The starting design was a 63-residue helical minibinder against copper resistance protein CopC from Alphaproteobacteria.

Target sequence: MNGLTSMNRLAFARYLTIALLTGVTTLYLAAAAMAHSPLSKSMPADGETVSSTPAELQLQFRGEAKLVKLSLSQDGTDIPLGDSHLMQIATQHVVALPALSAGSFEVRWRALSADGHVIKGNFDFTVGE

Starting binder sequence: NELIDFGYRILDIIRRYLAALFPIYSNPDEKDEERRRRRRLFDELVRVTVDFQDAVDALAAAQ

The predicted pose of the binder on its target:
């Protein structure tokens, strides 16, 4: 409790400075790598509106990745996908979808890259009509 | 925060082992029962590591 008083102010300020510089550098690199994210593409594409219900999701990584988590939601409500597609190592992962209604969907994913890093992301798509 | 820093240090150690183990346990057609069992253990370590990463990230974000 008293460790956050004046004695720790210099350490905290230095930590915030390092975190800020790291954050700016990370944002710069992420912006420069927007076309080079660990997920190279998805089907449906991020932000895509499709006119018919997709039968599957496709996640393409830049290298081999083990898909650990994948969730799909519509308007904040999770849509169950099962787990048969998880824990597979591949560059492309294909996940069967249940019948979807029209609306907006969010996909959230987690994977382990071959270099041991946990990688994560999300993308959105819309089913018309 | 000392606890958050400790969490990230543990994750960095685990990352190095996961990188080394990744090519060893990537064969889906492994016929050796003992190696399949070890692959299942590796998969559990991966699941736990993903959950641990998310937990440490959430604690860091709450600070």
């Amino acid at each position: 409790m008293n460790g956050l008083t004046s004695m720790n102010r210099l350490a905290f300020a230095r930590y915030l400075t390092i975190a800020l510089l790291t954050g700016v550098t990370t944002l710069y690199l992420a912006a420069a790598a927007m076309a080079h994210s660990p997920l190279s593409k998805s089907m449906p594409a991020d932000g895509e509106t499709v006119s018919s219900t997709p039968a599957e999701l496709q996640l393409q990584f830049r290298g081999e990745a083990k898909l650990v988590k994948l969730s799909l939601s519509q308007d904040g409500t999770d849509i169950p996908l099962g787990d048969s597609h998880l824990m597979q190592i591949a560059t492309q992962h294909v996940v069967a979808l249940p019948a979807l209604s029209a609306g907006s969907f969010e996909v959230r994913w987690r994977a382990l890259s071959a270099d041991g890093h946990v990688i994560k992301g999300n993308f959105d798509f819309t089913v018309g009509e | 925060n000392e606890l958050i820093d400790f969490g990230y240090r543990i994750l960095d150690i685990i990352r190095r082992y996961l990188a080394a183990l990744f090519p060893i346990y990537s064969n889906p057609d492994e016929k050796d029962e003992e190696r399949r069992r070890r692959r299942r253990l590796f998969d559990e370590l991966v699941r736990v590591t993903v959950d641990f990463q998310d937990a440490v990230d959430a604690l860091a974000a709450a600070q």

All structures and outcomes here, including every statement about binding, came from computation rather than experiment.

Two binder helices lay across the target's strands and adjoining loops. On helix 1, R15, L18, A19 and F22 met the target stretch from L112 to H117, with F22 also reaching E64, A65 and I89. Helix 2 set V46 and V50 against the strands, and its D43, D51, D54 and D57 formed salt bridges with target K66, K69, R110 and K120, respectively. Each step was compared with the best design so far, called the reference. Mutations always refer to the binder.

## Step 1: D54N

Binder D54, on helix 2, lay against target R110 and formed a salt bridge with it. With asparagine there, the design ranked far lower and could not be placed reliably on the target. Asparagine is similar in size but neutral, so the lost charge pairing was the likely cause.

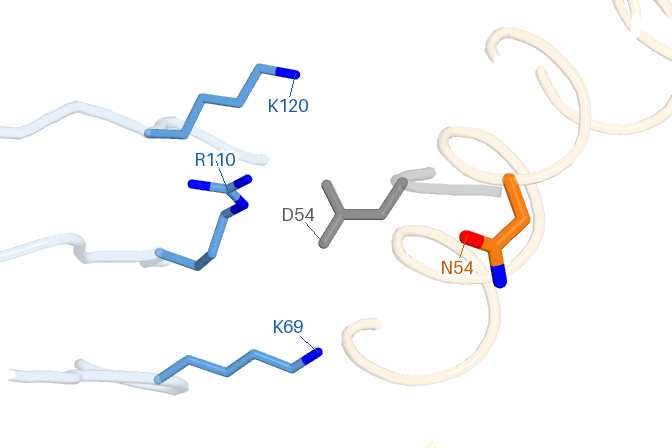
D54N laid onto the earlier pose near target K69, R110 and K120, with the old side chain gray, the new one orange and target residues blue. Throughout, dashed lines are the polar contacts of just the one model drawn; only those that persist from model to model count as bonds in the text.

## Step 2: P23Y

P23, on helix 1, had no consistent contact with the target. Tyrosine was predicted to strengthen binding, and this design became the reference. The pose shifted, and Y23 hydrogen-bonded to target E64 and rested against E64 and A114, while binder F22 lost its contact with E64. Tyrosine probably helped by reaching loops that proline could not, and removing proline may also have steadied the helix.

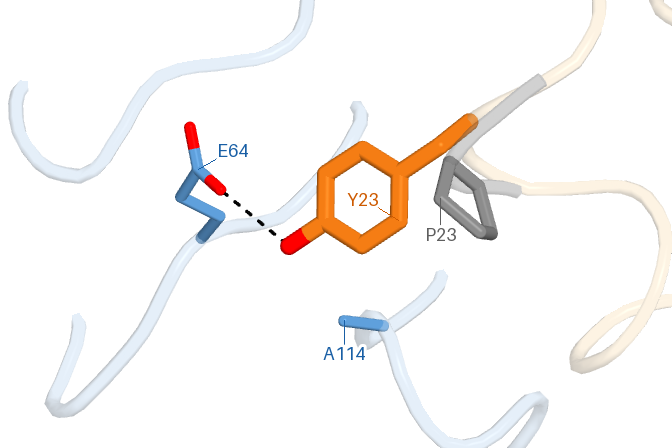
P23Y with target E64 and A114.

## Step 3: F22I, D43N and Q53R

In the reference, F22 nestled among target A65, I89, L112, S113 and A114. D43 paired with target K66 and touched M87, and Q53 lay on V118. The combination was far inferior by the score, with no dependable binding mode. It shrank an aromatic side chain, removed a negative charge and added a positive one, and this step alone could not separate those effects.

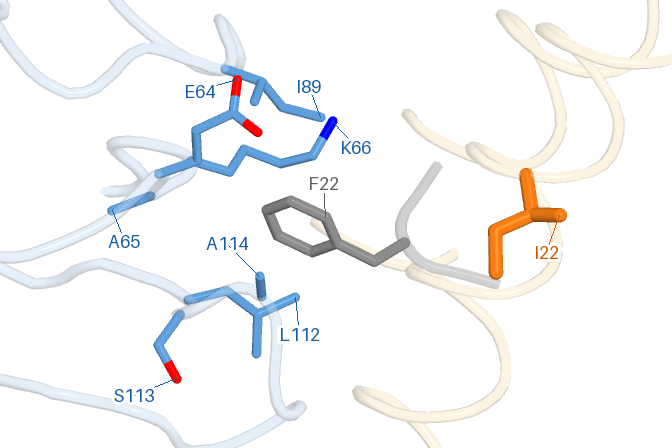
F22I laid onto the earlier pose, with target E64, A65, K66, I89 and L112 to A114.

## Step 4: T49F

T49, on helix 2, only grazed target V118. The mutation to phenylalanine was predicted to be harmful. The ring reached target L112 and V118, but the pose moved: binder V46 lost target M87, while binder R15 gained a hydrogen bond to the backbone of D115. Making room for the ring may have cost more than its contacts returned.

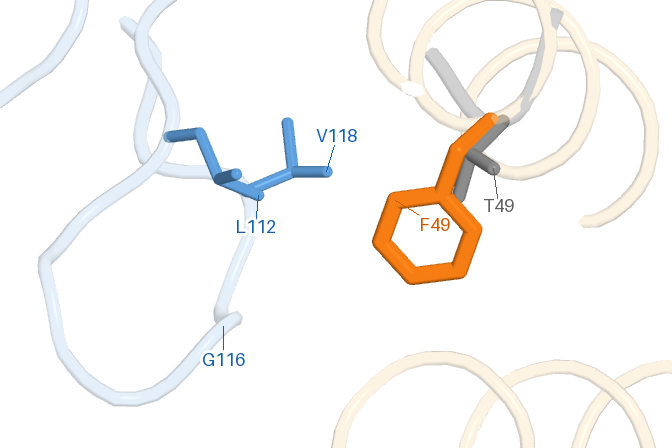
T49F with target L112, G116 and V118, the old binder laid onto the new pose.

## Step 5: D43N, T49F and Q53R

These mutations replaced D43, which met target K66 and M87, along with T49 and Q53, both beside target V118. The design ranked far lower, and its placement was uncertain. T49F alone had done less damage, suggesting that the others added to it. One possibility is that R53 was repelled by the nearby target K120.

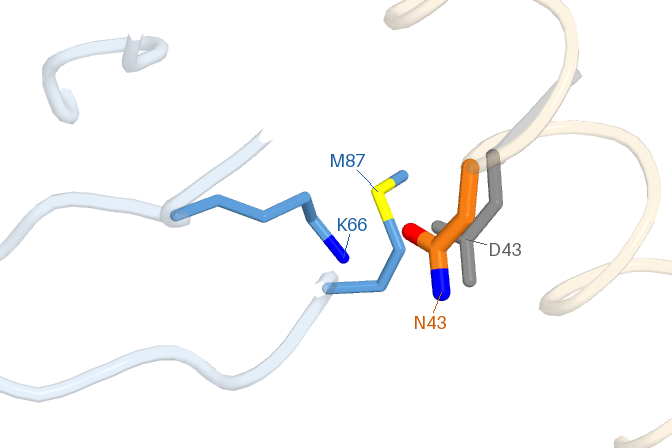
D43N laid onto the earlier pose, with target K66 and M87.

## Step 6: F22I

This step changed only F22, the ring lying between target A65, I89 and the L112 to A114 stretch. Isoleucine was predicted to weaken binding greatly, and no trustworthy pose emerged. A shorter, branched side chain probably could not cover the same surface, despite being hydrophobic. This mutation would have been enough to account for the result of step 3.

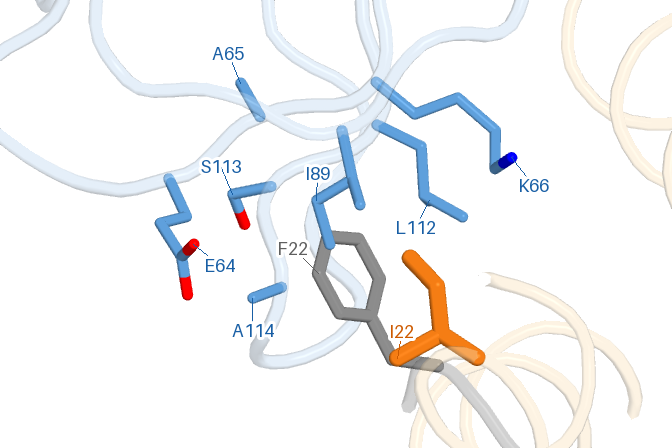
F22I with target E64, A65, K66, I89 and L112 to A114.

## Step 7: F22M, V46W and D54Y

F22 occupied its site by target I89 and A114, and V46 touched target M87 and L112. In the reference, D54 formed salt bridges with both R110 and K120. The triple mutant ranked far lower and lacked a credible pose. Losing the ring, crowding the valine's site or removing the acid could each have contributed.

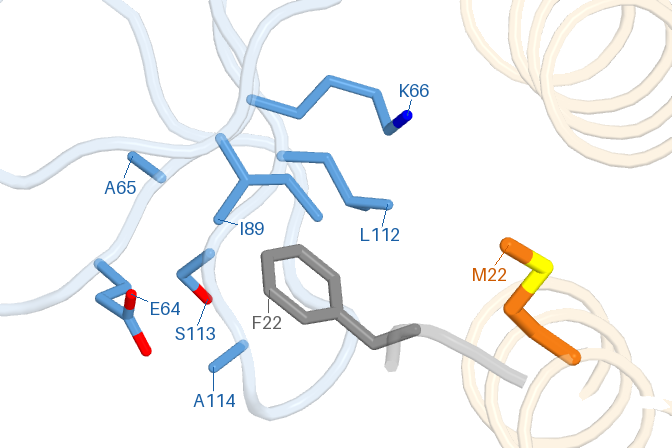
F22M laid onto the earlier pose, with target E64, A65, K66, I89 and L112 to A114.

## Step 8: L18H

L18, on helix 1, leaned against target L112. The histidine variant was inferior by the score. H18 kept that contact in a shifted pose, where binder R15 hydrogen-bonded to the D115 backbone, V46 reached target V68, and R39 was no longer near the like charge of K66. These changes looked benign, so the likeliest explanation was that polar histidine suited L112 less well than leucine did.

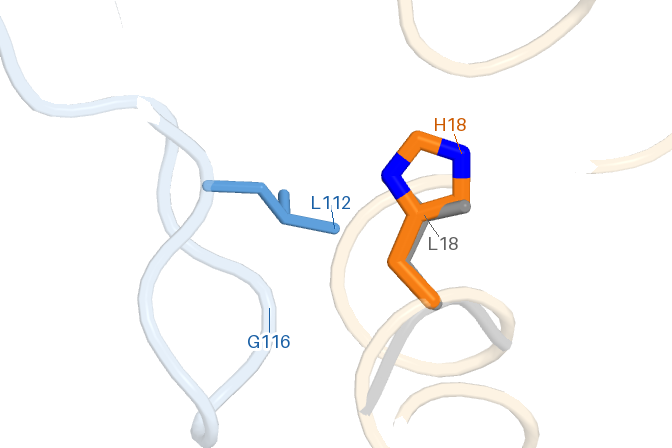
L18H with target L112 and G116.

## Step 9: F22W

Tryptophan replaced the phenylalanine that contacted target A65, I89 and L112 to A114. This was predicted to weaken binding. W22 kept those contacts and added E64 and K66, but binder Y23 lost both E64 and A114, including its hydrogen bond. The larger ring apparently gained ground at its neighbor's expense.

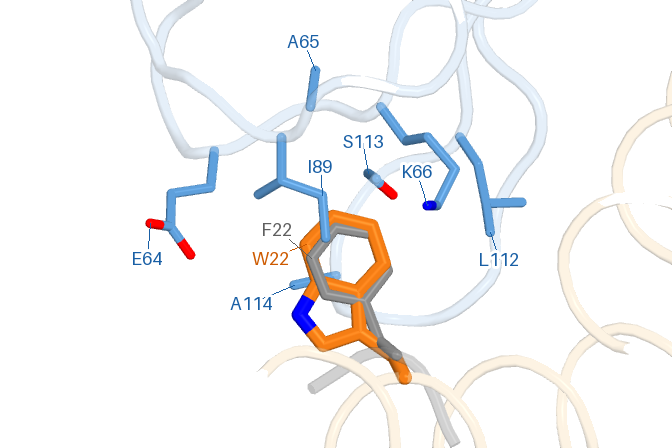
F22W with target E64, A65, K66, I89 and L112 to A114.

## Step 10: F42L, D43S and V46A

On helix 2, F42 brushed target K66, D43 paired with K66 and touched M87, and V46 met M87 and L112. Trimming all three left the design far inferior by the score, with no well-defined placement. Too much packing may have been removed from this part of the helix, though no single mutation could be blamed.

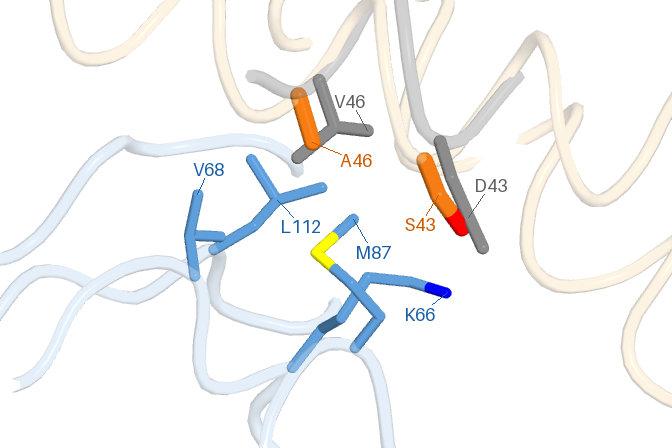
V46A and D43S laid onto the earlier pose, with target K66, V68, M87 and L112.

## Step 11: L18H, Y23R and Q53K

Beforehand, L18 touched target L112, Y23 engaged E64 and A114, and Q53 rested on V118. Together, the mutations were predicted to be very harmful. H18 touched L112 and G116, while R23 found no lasting partner, even with acidic E64 available. K53 stayed on V118 but sat close to target K120, which lost its salt bridge with binder D54. New contacts from binder F22 to E64 and F42 to K66 did not compensate. Tyrosine's removal and charge repulsion plausibly added to the cost of L18H.

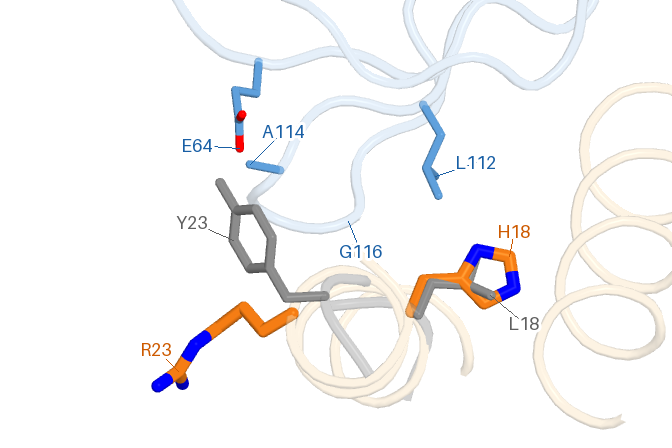
L18H and Y23R with target E64, L112, A114 and G116.

## Step 12: L3F, Q53R and D54E

L3, on helix 1, made no regular target contact, whereas Q53 touched V118 and D54 bridged R110 and K120. This variant ranked far lower and could not be positioned with confidence. The mutations at 53 and 54 were the likelier causes, since both altered side chains facing the target's basic patch.

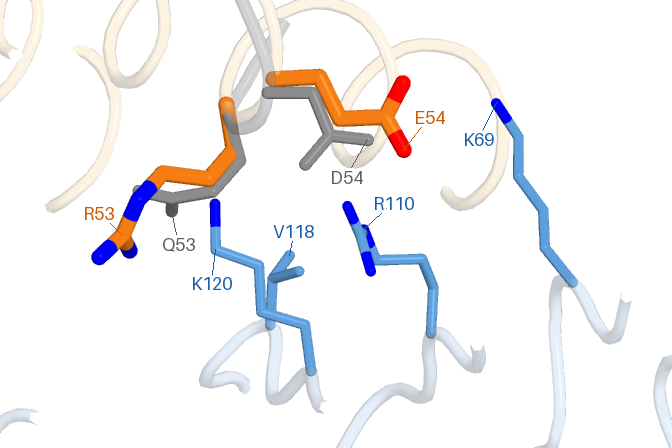
D54E and Q53R laid onto the earlier pose, with target K69, R110, V118 and K120.

## Step 13: D54E

Here D54, the partner of target R110 and K120, was lengthened without changing its charge. Binding was predicted to weaken sharply. E54 formed salt bridges with K69 and R110, giving up K120 and the close packing against R110, while binder V46 gained a contact with K66. Taken with step 1, this suggested that the site needed aspartate's short reach as well as its charge.

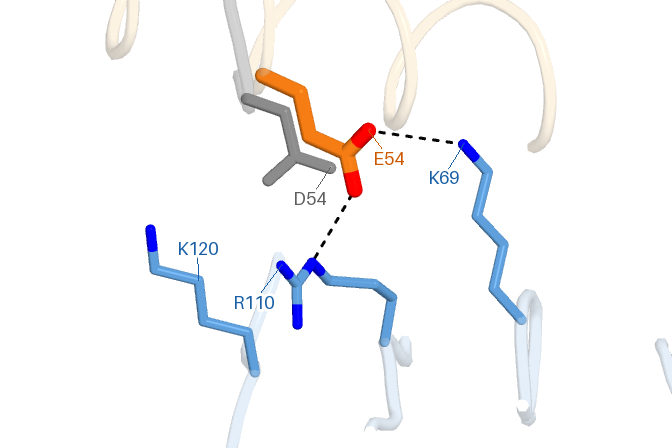
D54E with target K69, R110 and K120.

## Step 14: V50A

V50 sat among target V68, K69, R110 and V118. The alanine variant was far inferior by the score, and its pose was unreliable. Valine probably filled the space between the target's valines and the nonpolar stems of its basic residues, where alanine would leave a gap.

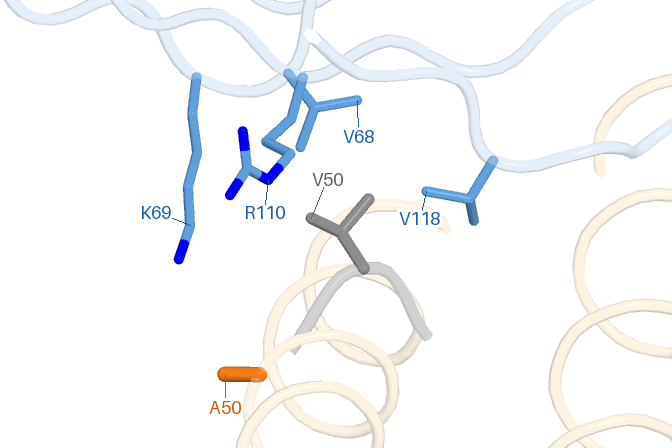
V50A laid onto the earlier pose, with target V68, K69, R110 and V118.

## Step 15: D57Q

D57, further along helix 2, formed a salt bridge with target K120. Glutamine sent the design far lower in the ranking, without a convincing placement. A neutral amide can hydrogen-bond to lysine but cannot balance its charge, which likely mattered beside the closely grouped R110 and K120.

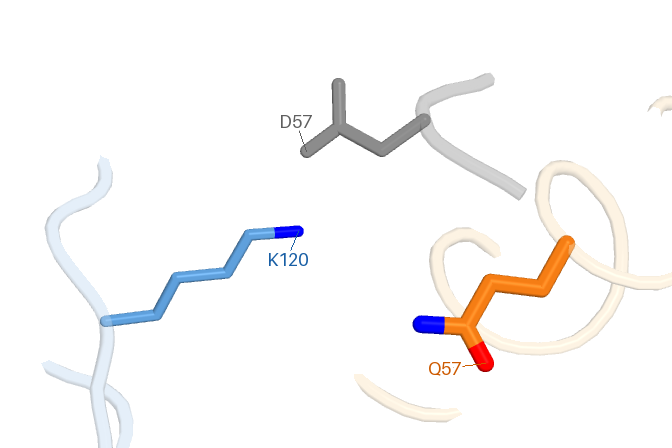
D57Q laid onto the earlier pose, with target K120.

## Step 16: L18A

Alanine replaced the leucine resting on target L112. The mutation was predicted to be harmful. A18 only skimmed L112 and G116. With the histidine result, this pointed to a preference for a sizable nonpolar side chain.

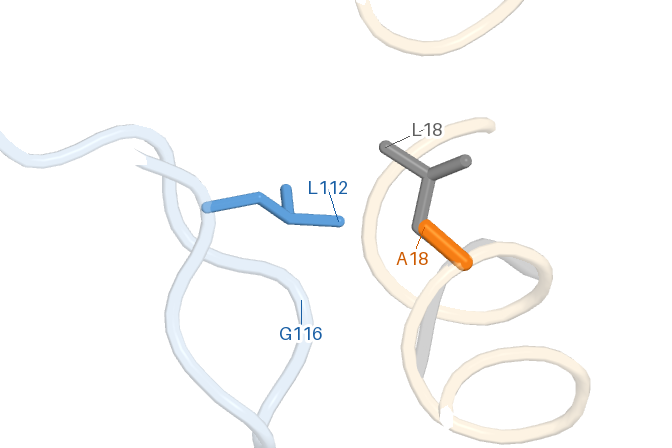
L18A with target L112 and G116.

## Step 17: I24H, R38Q and D43N

Neither I24 on helix 1 nor R38 on helix 2 had a persistent target contact, while D43 formed a salt bridge with K66 and touched M87. The design ranked higher and became the reference.

H24 and Q38 still had no stable partners, and N43 hydrogen-bonded to K66 and kept M87. Binder R15 gained a hydrogen bond to the D115 backbone, Y23 traded target A114 for I89, and V46 traded M87 for V68. Binder R39 was no longer close to K66. Less positive charge near this lysine may have helped, but no mutation could be credited individually. D43N was evidently tolerated in this setting.

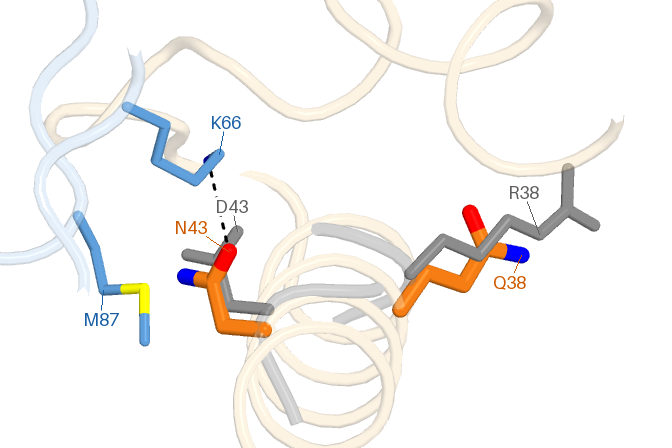
D43N and R38Q with target K66 and M87.

## The final design

The best design overall carried P23Y from step 2 and I24H, R38Q and D43N from step 17. It ranked far higher than the start, and its interface was predicted with confidence.

Final binder sequence: NELIDFGYRILDIIRRYLAALFYHYSNPDEKDEERRRQRRLFNELVRVTVDFQDAVDALAAAQ

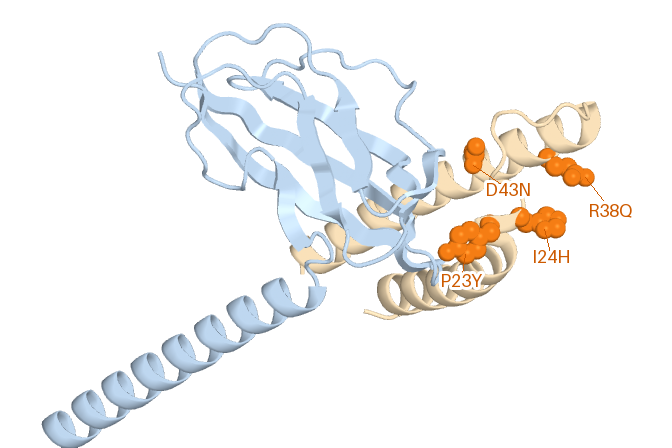
The final complex, with the target pale blue, the binder pale orange and side chains that differ from the start as orange spheres.

## What the target wants

The predictions favored a nonpolar core flanked by polar contacts. On binder helix 1, that meant leucine at 18 against target L112, phenylalanine at 22 between A65, I89 and A114, and tyrosine at 23 reaching E64. On helix 2, they favored valine at 50 and aspartates at 54 and 57 facing target R110 and K120. Position 43 could meet K66 with aspartate or, in the final combination, asparagine. Binder R15, A19, V46, R47 and D51 also contributed contacts but were never tested individually.

The predictions disfavored neutralizing 54 or 57, lengthening 54, shrinking 18 or 50, putting histidine at 18, making 22 smaller or larger, and adding a bulky ring at 49. Every design with a positive residue at 53, near target K120, also ranked far lower, although each carried other mutations.